Sequence variants of a nanobody against MraZ

The target was the bacterial transcriptional regulator MraZ: MFRGEHHYSLDDKGRVVLPSKFRRALGDTVVVTRGLDECVAVYAPAEWAKNEKKLRALPVSRRDFARFMLSSAEDIELDKQGRVSIPQHLREYAKIDREAVVVGMGNRLEIWGLANWKRYIAEVQAKAPALASELEDLSI

The starting binder was a nanobody: EVQLVESGGGLVQPGRSLTLSCAASGFTIRRYFMGWYRQAPGKQRELVAAIHFSYKYYADSVKGRFTISRDNAKNSIYLQMNSLRPEDTALYYCAAFRGHDEEDYWGQGTQVTVSS

Backbone model:
């Protein structure tokens, strides 16, 4: 289960380091997709396979939403330094420039542009402090 | 309480235009996949247009004629429908989705009738 917040810079080729504590769970190839927010979602292949199965099982009324989510997914091989090369269309979707925040979200990582992350956190804090604690994994 | 309320439907002649509006209350639409769906009598409900942040989708049957937009300040989405045809006649619904395990929200629909 992925947790925590890590601040990184992208290089000139659109690569960002993934936290080393997650690399064993991710393996050498990851799936990158559009996030549900203005961010990039990163899955281990096995975890993406579970998500893909759920998306394909959605009722007919949500079929085009499933295509929107599935069509964004790309298999990306991590480099020797554990960096993921974020495709340009995903960097544009997520508005990622030079500064990124890698966030653990249980079954996936999310990569945010710093400005988008700050906006998201500010919105959550303004609306529902108790709800913000529920968006993080539970401390048991 | 969550509500999606469509408006702007009506009877129009072929070739004319309409603008549909969908106002949301009880939640903020900014982070939702928002869509316009339509259902004609005897047919399945179909996605017409969708918007998610800056990403937009259009069904092939409406590309170049319809435009979806979002106004986060008014918590609303719109569908500008140009060059209307009789086959665009349908009940038009606004819908909001977020994740596969989260609740979908649907409006009651607004009727669009295109006839001579």
């Amino acid at each position: 289960m992925f947790r925590g917040e890590h601040h990184y810079s992208l290089d000139d080729k659109g690569r960002v380091v993934l936290p080393s504590k997650f690399r064993r769970a991710l393996g050498d190839t990851v799936v990158v997709t559009r996030g549900l927010d203005e961010c990039v979602a990163v899955y281990a292949p096995a975890e993406w396979a579970k998500n893909e199965k759920k998306l394909r099982a959605l009722p007919v009324s949500r079929r085009d939403f499933a295509r929107f989510m599935l069509s964004s997914a790309e298999d990306i091989e991590l480099d020797k330094q554990g960096r993921v090369s974020i495709p340009q269309h995903l960097r544009e979707y997520a508005k990622i420039d030079r500064e990124a925040v890698v966030v653990g979200m249980g079954n996936r990582l999310e990569i945010w542009g710093l400005a988008n992350w700050k906006r998201y956190i500010a919105e959550v804090q303004a609306k529902a402090p108790a709800l913000a604690s529920e968006l993080e994994d539970l401390s048991i | 309480e969550v509500q999606l309320v469509e408006s702007g439907g009506g009877l129009v002649q072929p070739g004319r235009s309409l603008t549909l509006s969908c106002a949301a209350s009880g939640f903020t639409i900014r982070r939702y996949f928002m869509g316009w769906y339509r259902q004609a009598p005897g047919k399945q409900r179909e996605l017409v247009a969708a918007i998610h942040f800056s990403y937009k989708y259009y069904a092939d049957s409406v590309k170049g004629r319809f435009t979806i937009s979002r106004d986060n300040a008014k918590n609303s989405i719109y569908l500008q429908m140009n060059s209307l045809r009789p086959e665009d006649t349908a009940l038009y619904y606004c819908a909001a989705f977020r994740g596969h395990d989260e609740e979908d929200y649907w409006g009651q629909g607004t009727q669009v009738t295109v006839s001579s």

The site on MraZ combined hydrophobic side chains, including Leu55, Leu58, Phe65 and Phe68, with acids such as Asp37, Glu38, Asp64 and Glu123, and bases such as Arg62, Arg67 and Arg119. The nanobody met it with its three binding loops, CDR1 to CDR3, and part of its framework. Residues are numbered sequentially along each chain, without an antibody numbering scheme.

Every structure and outcome here was computed, and none was measured. Each step added one or two mutations to the template, meaning the best design so far, and only a variant that outranked the template replaced it.

The first step paired p.Ser54Arg with p.Phe97Pro and was predicted to destabilize the complex. In the template, Ser54 of CDR2 only grazed the target's Lys95, while Phe97 of CDR3 lay against the target's Arg62. The variant could not be placed reliably, so its contacts were unknown. A long cation near a lysine and a proline in place of a packing ring were both plausible liabilities.

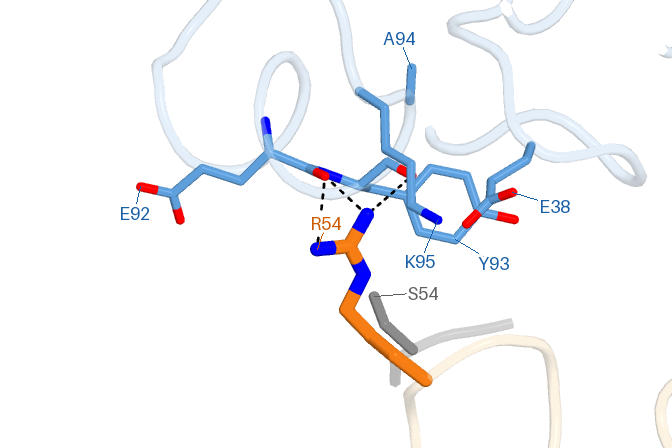
The binder's p.Ser54Arg near MraZ Glu38, Tyr93 and Lys95, with the old side chain in gray, the new one in orange and target residues in blue. Each close-up shows one of several predicted models, with close polar atoms joined by dashes; only those that persist from model to model count as bonds in the text.

According to the structural model, p.Arg30Lys left binding about the same. Arg30 in CDR1 had formed a salt bridge with the target's Glu123 while sitting close to the like charge of its Arg119. Lysine kept the bridge without that close approach. Elsewhere, the binder's Arg31 gained a bridge to Glu123, and its Tyr37 lost a hydrogen bond to the backbone of MraZ Ser61. The template stayed as it was.

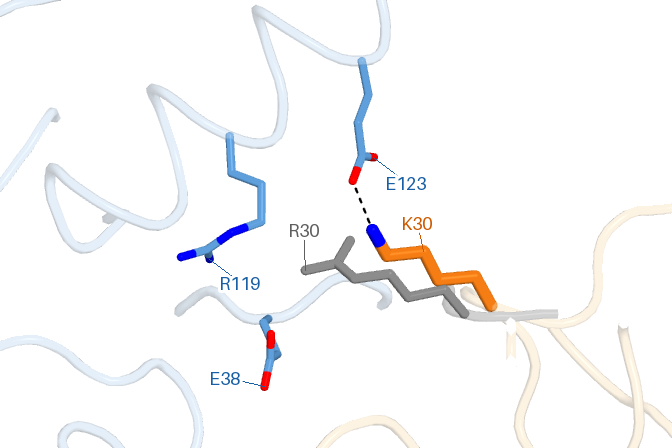
The binder's p.Arg30Lys beside MraZ Glu38, Arg119 and Glu123.

Set against the template, the variant with p.Tyr55Phe and p.Arg98Lys had inferior predicted binding. Tyr55 in CDR2 had rested on the target's Phe68, and Arg98 in CDR3 had paired with the target's Asp37. Both mutations were conservative, one removing a hydroxyl and the other trading a guanidinium for an amine, yet no dependable binding mode emerged. Either could have been responsible.

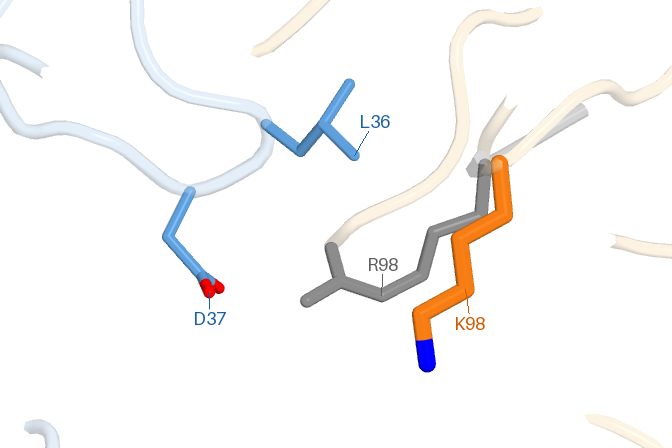
The binder's p.Arg98Lys with MraZ Leu36 and Asp37.

For the binder carrying p.His52Arg and p.Tyr55Met, the modelled association was strongly disfavored. His52 in CDR2 had hydrogen-bonded to the target's Leu36 backbone and to its Tyr93, and both replaced residues had touched MraZ Phe68. The model gave no trustworthy arrangement for the variant. Arginine may have been too long for a spot that suited a compact ring, though its effect could not be separated from the methionine's.

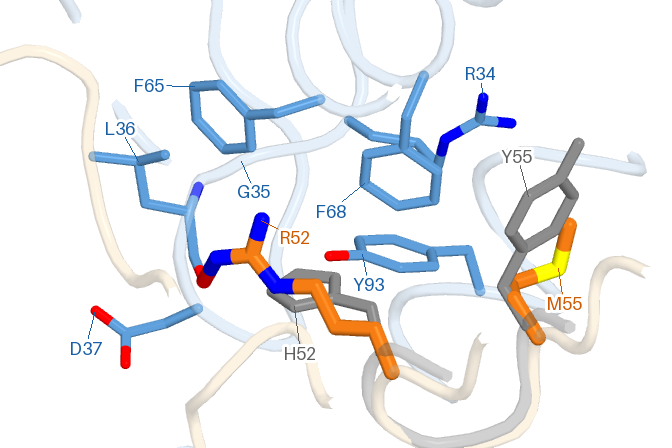
The binder's p.His52Arg and p.Tyr55Met among MraZ Arg34, Leu36, Phe68 and Tyr93.

With p.Tyr57Asp, the computed complex seemed more tightly bound. Tyr57 in CDR2 had only brushed the target's Asp64, whereas aspartate formed a salt bridge with the target's Arg67. The binder's Phe33 and Tyr37 also picked up contacts with Asp64, although hydrogen bonds to MraZ Ser61 and Tyr93 and a contact with its Leu58 were lost. Exchanging an underused ring for a complementary charge probably drove the gain, and this variant became the template.

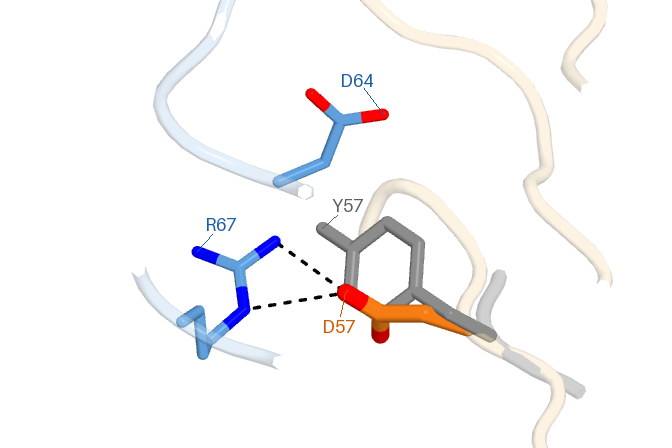
The binder's p.Tyr57Asp beside MraZ Asp64 and Arg67.

In short, the prediction for p.His52Tyr with p.His100Phe was far worse. The binder's His52 had still bonded to the target's Leu36 backbone and touched its Phe68, while His100 in CDR3 leaned on the target's Lys54. With larger rings at both positions, the nanobody found no convincing placement. Crowding near the target's backbone was one possible cause, but this step alone could not assign blame.

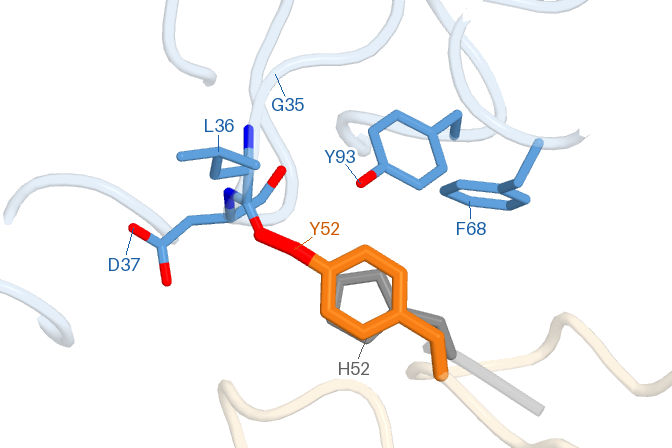
The binder's p.His52Tyr near MraZ Leu36, Asp37, Phe68 and Tyr93.

The combination of p.Arg31Tyr and p.Asp57Tyr was predicted to destabilize the complex greatly. Arg31 in CDR1 had bridged to the target's Asp37 and lain against its Tyr120, and the binder's Asp57 had bridged to MraZ Arg67. The mutations removed both charges, and the resulting geometry was uncertain. Restoring Tyr57 undid the earlier gain, and the size of the drop suggested that losing Arg31 cost something too.

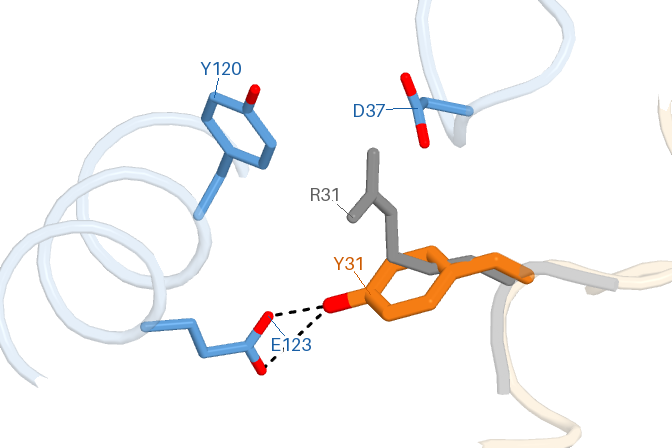
The binder's p.Arg31Tyr with MraZ Asp37, Tyr120 and Glu123.

The model indicated that p.Tyr55Ile decreased binding. The template's Tyr55 packed against the target's Arg34 and Phe68. Isoleucine kept Phe68 but exchanged Arg34 for the target's Tyr93. Meanwhile the binder's His100 regained MraZ Leu58, and its Tyr37 stopped packing against MraZ Asp64. A branched side chain may have fitted this surface less well, but such mixed changes did not clearly explain the loss.

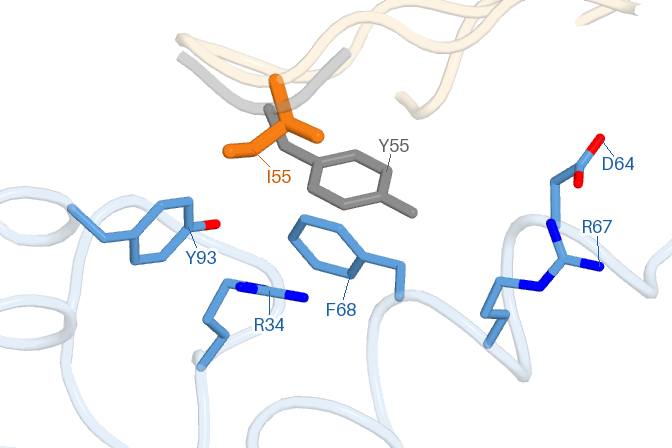
The binder's p.Tyr55Ile among MraZ Arg34, Asp64, Phe68 and Tyr93.

Compared with the template, a variant with p.Phe33Tyr and p.Tyr55Pro was about equal in predicted binding. In CDR1, Tyr33 retained the target's Phe65 and Phe68 but let go of its Asp64. Pro55, like isoleucine, touched MraZ Phe68 and Tyr93. The binder's His52 recovered its hydrogen bond to Tyr93, while its Arg30 and Tyr37 lost contacts with MraZ Glu38 and Asp64, respectively. Gains and losses may have cancelled, and neither mutation was kept.

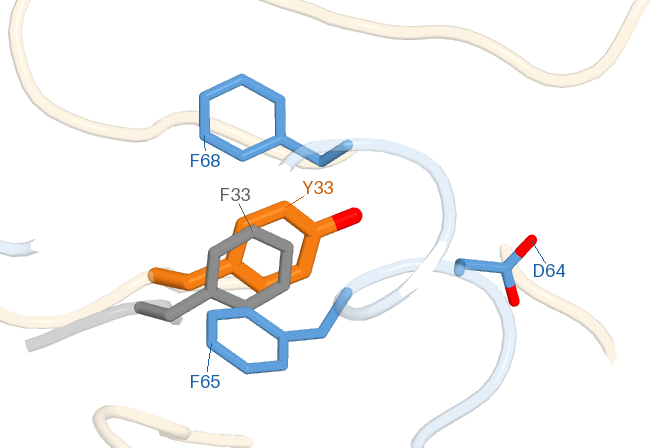
The binder's p.Phe33Tyr beside MraZ Asp64, Phe65 and Phe68.

For the nanobody with p.Arg30Glu and p.Phe97Pro, association was computed to be far less favorable. The binder's Arg30 had bridged to the target's Glu38 and Glu123, and its Phe97 had covered the target's Arg62 and Phe65. No reliable complex was obtained. Glutamate would have faced two acids, and proline would have removed the ring while constraining the backbone, so both could have contributed.

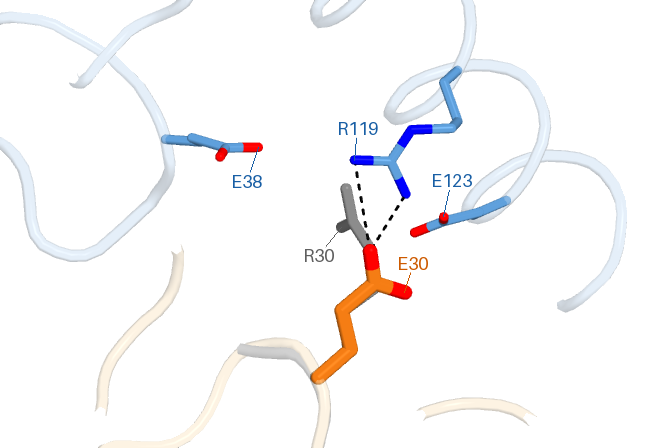
The binder's p.Arg30Glu near MraZ Glu38, Arg119 and Glu123.

With p.His100Phe and p.Glu102Pro, the modelled complex seemed far more tightly bound. Where His100 had touched only the target's Lys54, phenylalanine also reached its Leu55, Leu58 and Phe65, a patch well suited to a nonpolar ring. Glu102 had made no steady contact and Pro102 just skimmed MraZ Arg62, but the backbone of the binder's Asp101 gained a hydrogen bond to that arginine. Better burial and a stiffer CDR3 may both have helped, and both mutations entered the template. In hindsight, Tyr52 became the likelier culprit in the earlier variant containing Phe100.

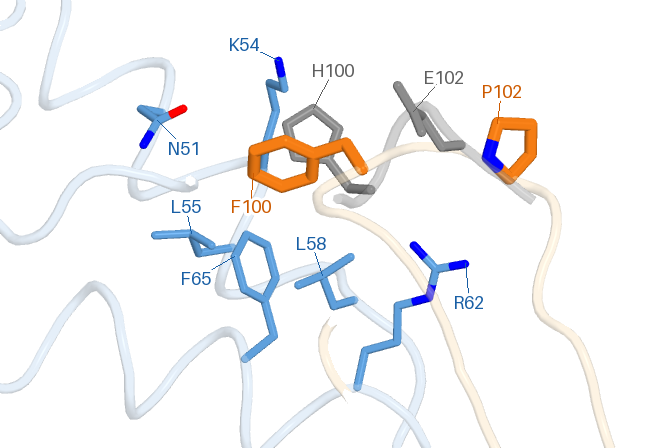
The binder's p.His100Phe and p.Glu102Pro with MraZ Lys54, Leu55, Leu58, Arg62 and Phe65.

The predicted verdict on p.Ala50Ile with p.Tyr55Met was much worse. Ala50 in CDR2 had sat against the target's Asp64, and the binder's Tyr55 against the target's Arg34 and Phe68. The model could not settle on a placement for the variant. A bulky hydrophobe might have crowded the aspartate, although Met55 had also appeared in an earlier large drop and remained a suspect.

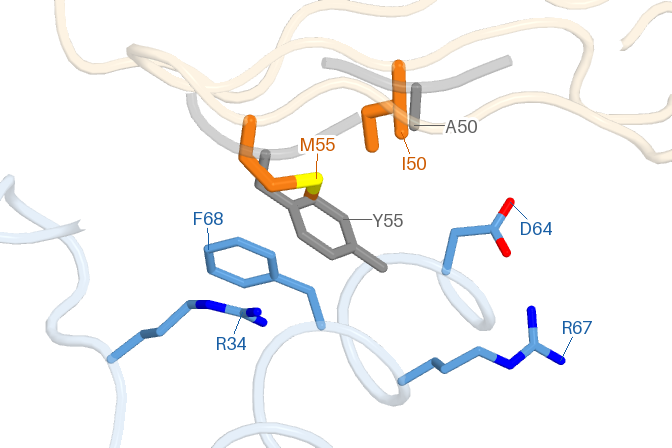
The binder's p.Ala50Ile and p.Tyr55Met near MraZ Arg34, Asp64, Arg67 and Phe68.

On its own, p.Phe97Gln was predicted to destabilize the complex. Glutamine stayed against the target's Arg62 and added a hydrogen bond to its Ser61 backbone, but gave up the ring's contact with MraZ Phe65. The binder's Tyr37 lost its own bond to Ser61, its Ala50 left the target's Asp64, and its Arg98 lost the bridge to the target's Asp37. The new polar contact apparently did not repay these losses.

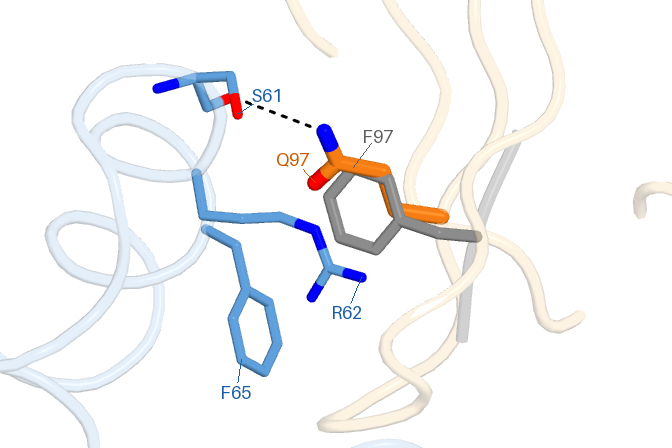
The binder's p.Phe97Gln beside MraZ Ser61, Arg62 and Phe65.

In the structural model, p.Phe53His with p.Phe97His left binding essentially unaffected. His53 in CDR2 preserved the packing against the target's Asp37, Glu38 and Tyr93 and added a hydrogen bond to its Leu36 backbone. His97, unlike glutamine, held both MraZ Arg62 and Phe65, and it also bonded to MraZ Asp64. The binder's Arg98 again lost its salt bridge. Flat rings seemed able to stand in for each other here, but the template was retained.

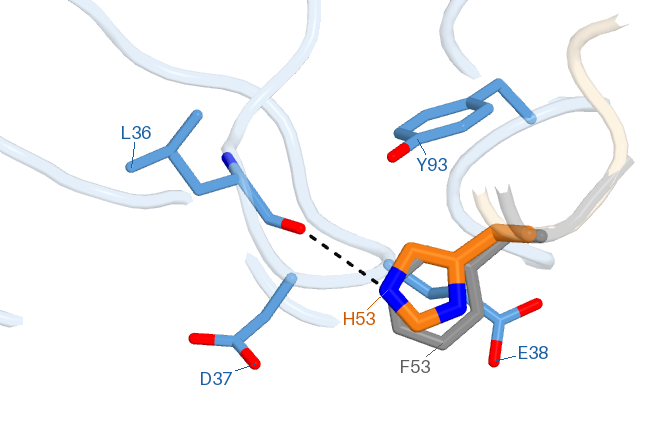
The binder's p.Phe53His among MraZ Leu36, Asp37, Glu38 and Tyr93.

Against the template, the variant with p.Arg30Lys and p.Ala50Ser showed superior predicted binding. Ser50 kept alanine's contact with the target's Asp64 and added a hydrogen bond to it. Lys30 held the target's Glu123, giving up both the bridge to its Glu38 and the close approach to its Arg119, and the binder's Arg31 again reached Glu123. Because Lys30 alone had been neutral in an earlier template, serine's small hydroxyl was the likelier source of the gain, though it was never tested alone. Both mutations were carried forward.

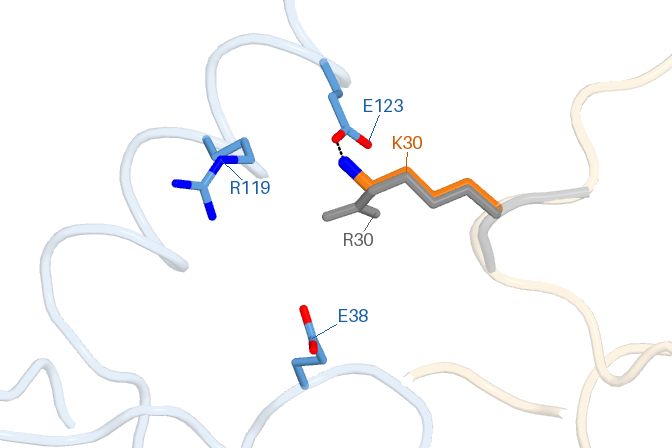
The binder's p.Arg30Lys with MraZ Glu38, Arg119 and Glu123.

For the binder carrying p.Phe53Pro and p.Arg98Tyr, the predicted association was heavily disfavored relative to the template. The binder's Phe53 had rested against the target's Asp37 and Glu38, while its Arg98 had touched MraZ Leu36 and formed a salt bridge with MraZ Asp37. The variant's position on the target was too uncertain to read new contacts from. Proline removed an aromatic ring and may have distorted CDR2, and tyrosine could not supply arginine's charge, so either or both could have caused the drop. Neither mutation was kept.

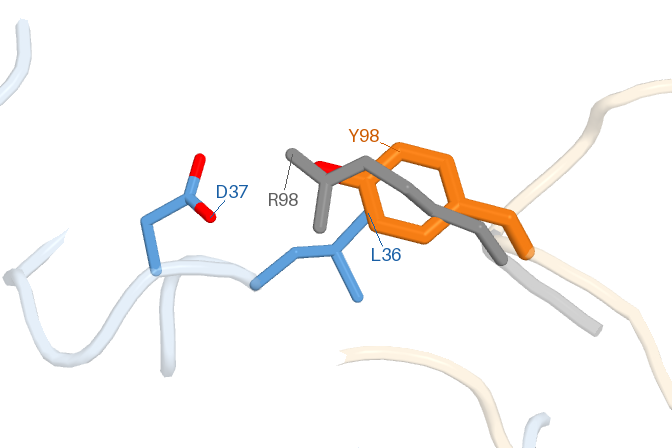
The binder's p.Arg98Tyr beside MraZ Leu36 and Asp37.

The best design overall carried p.Arg30Lys, p.Ala50Ser, p.Tyr57Asp, p.His100Phe and p.Glu102Pro. Its interface was confidently predicted, and it ranked far above the start.

Its sequence was: EVQLVESGGGLVQPGRSLTLSCAASGFTIKRYFMGWYRQAPGKQRELVASIHFSYKDYADSVKGRFTISRDNAKNSIYLQMNSLRPEDTALYYCAAFRGFDPEDYWGQGTQVTVSS

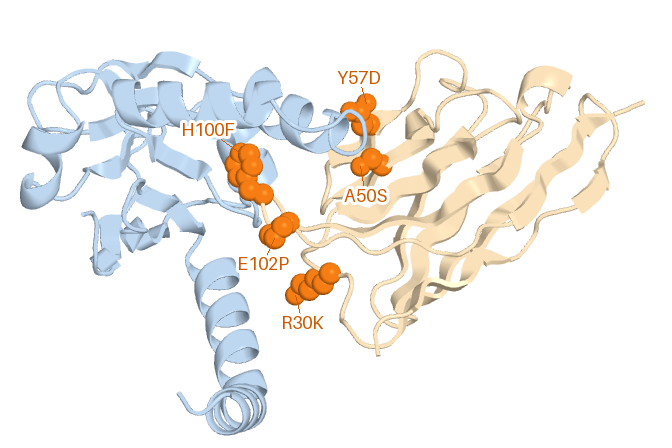
The whole final complex, with MraZ in pale blue, the nanobody in pale orange and side chains that differ from the start as orange spheres.

Taken together, the predictions favored a binder that covered the hydrophobic parts of MraZ with rings. Binder Phe33 lay on the target's Phe65 and Phe68, and binder Phe100, introduced together with Pro102, covered the patch around the target's Leu55 and Leu58. Binder position 97 did best with a ring spanning MraZ Arg62 and Phe65, while the CDR3 backbone hydrogen-bonded to that arginine. Histidines were tolerated together at binder positions 53 and 97. At position 55 tyrosine beat isoleucine, although proline was accepted alongside Tyr33.

Around these rings, the predictions favored complementary charges and compact polar groups. That meant cations at binder positions 30, 31 and 98 facing the target's Glu123 and Asp37, an acid at 57 facing its Arg67, a small hydrogen-bond donor at 50 facing its Asp64, and histidine at 52 against its Leu36 backbone. They disfavored glutamine at binder position 97, as well as variants with an acid at 30, tyrosine at 31 or 98, bulkier residues at 50 or 52, methionine at 55, or proline at 53 or 97. Apart from the glutamine, those warnings came from paired mutations, so they apply most firmly to the combinations tried.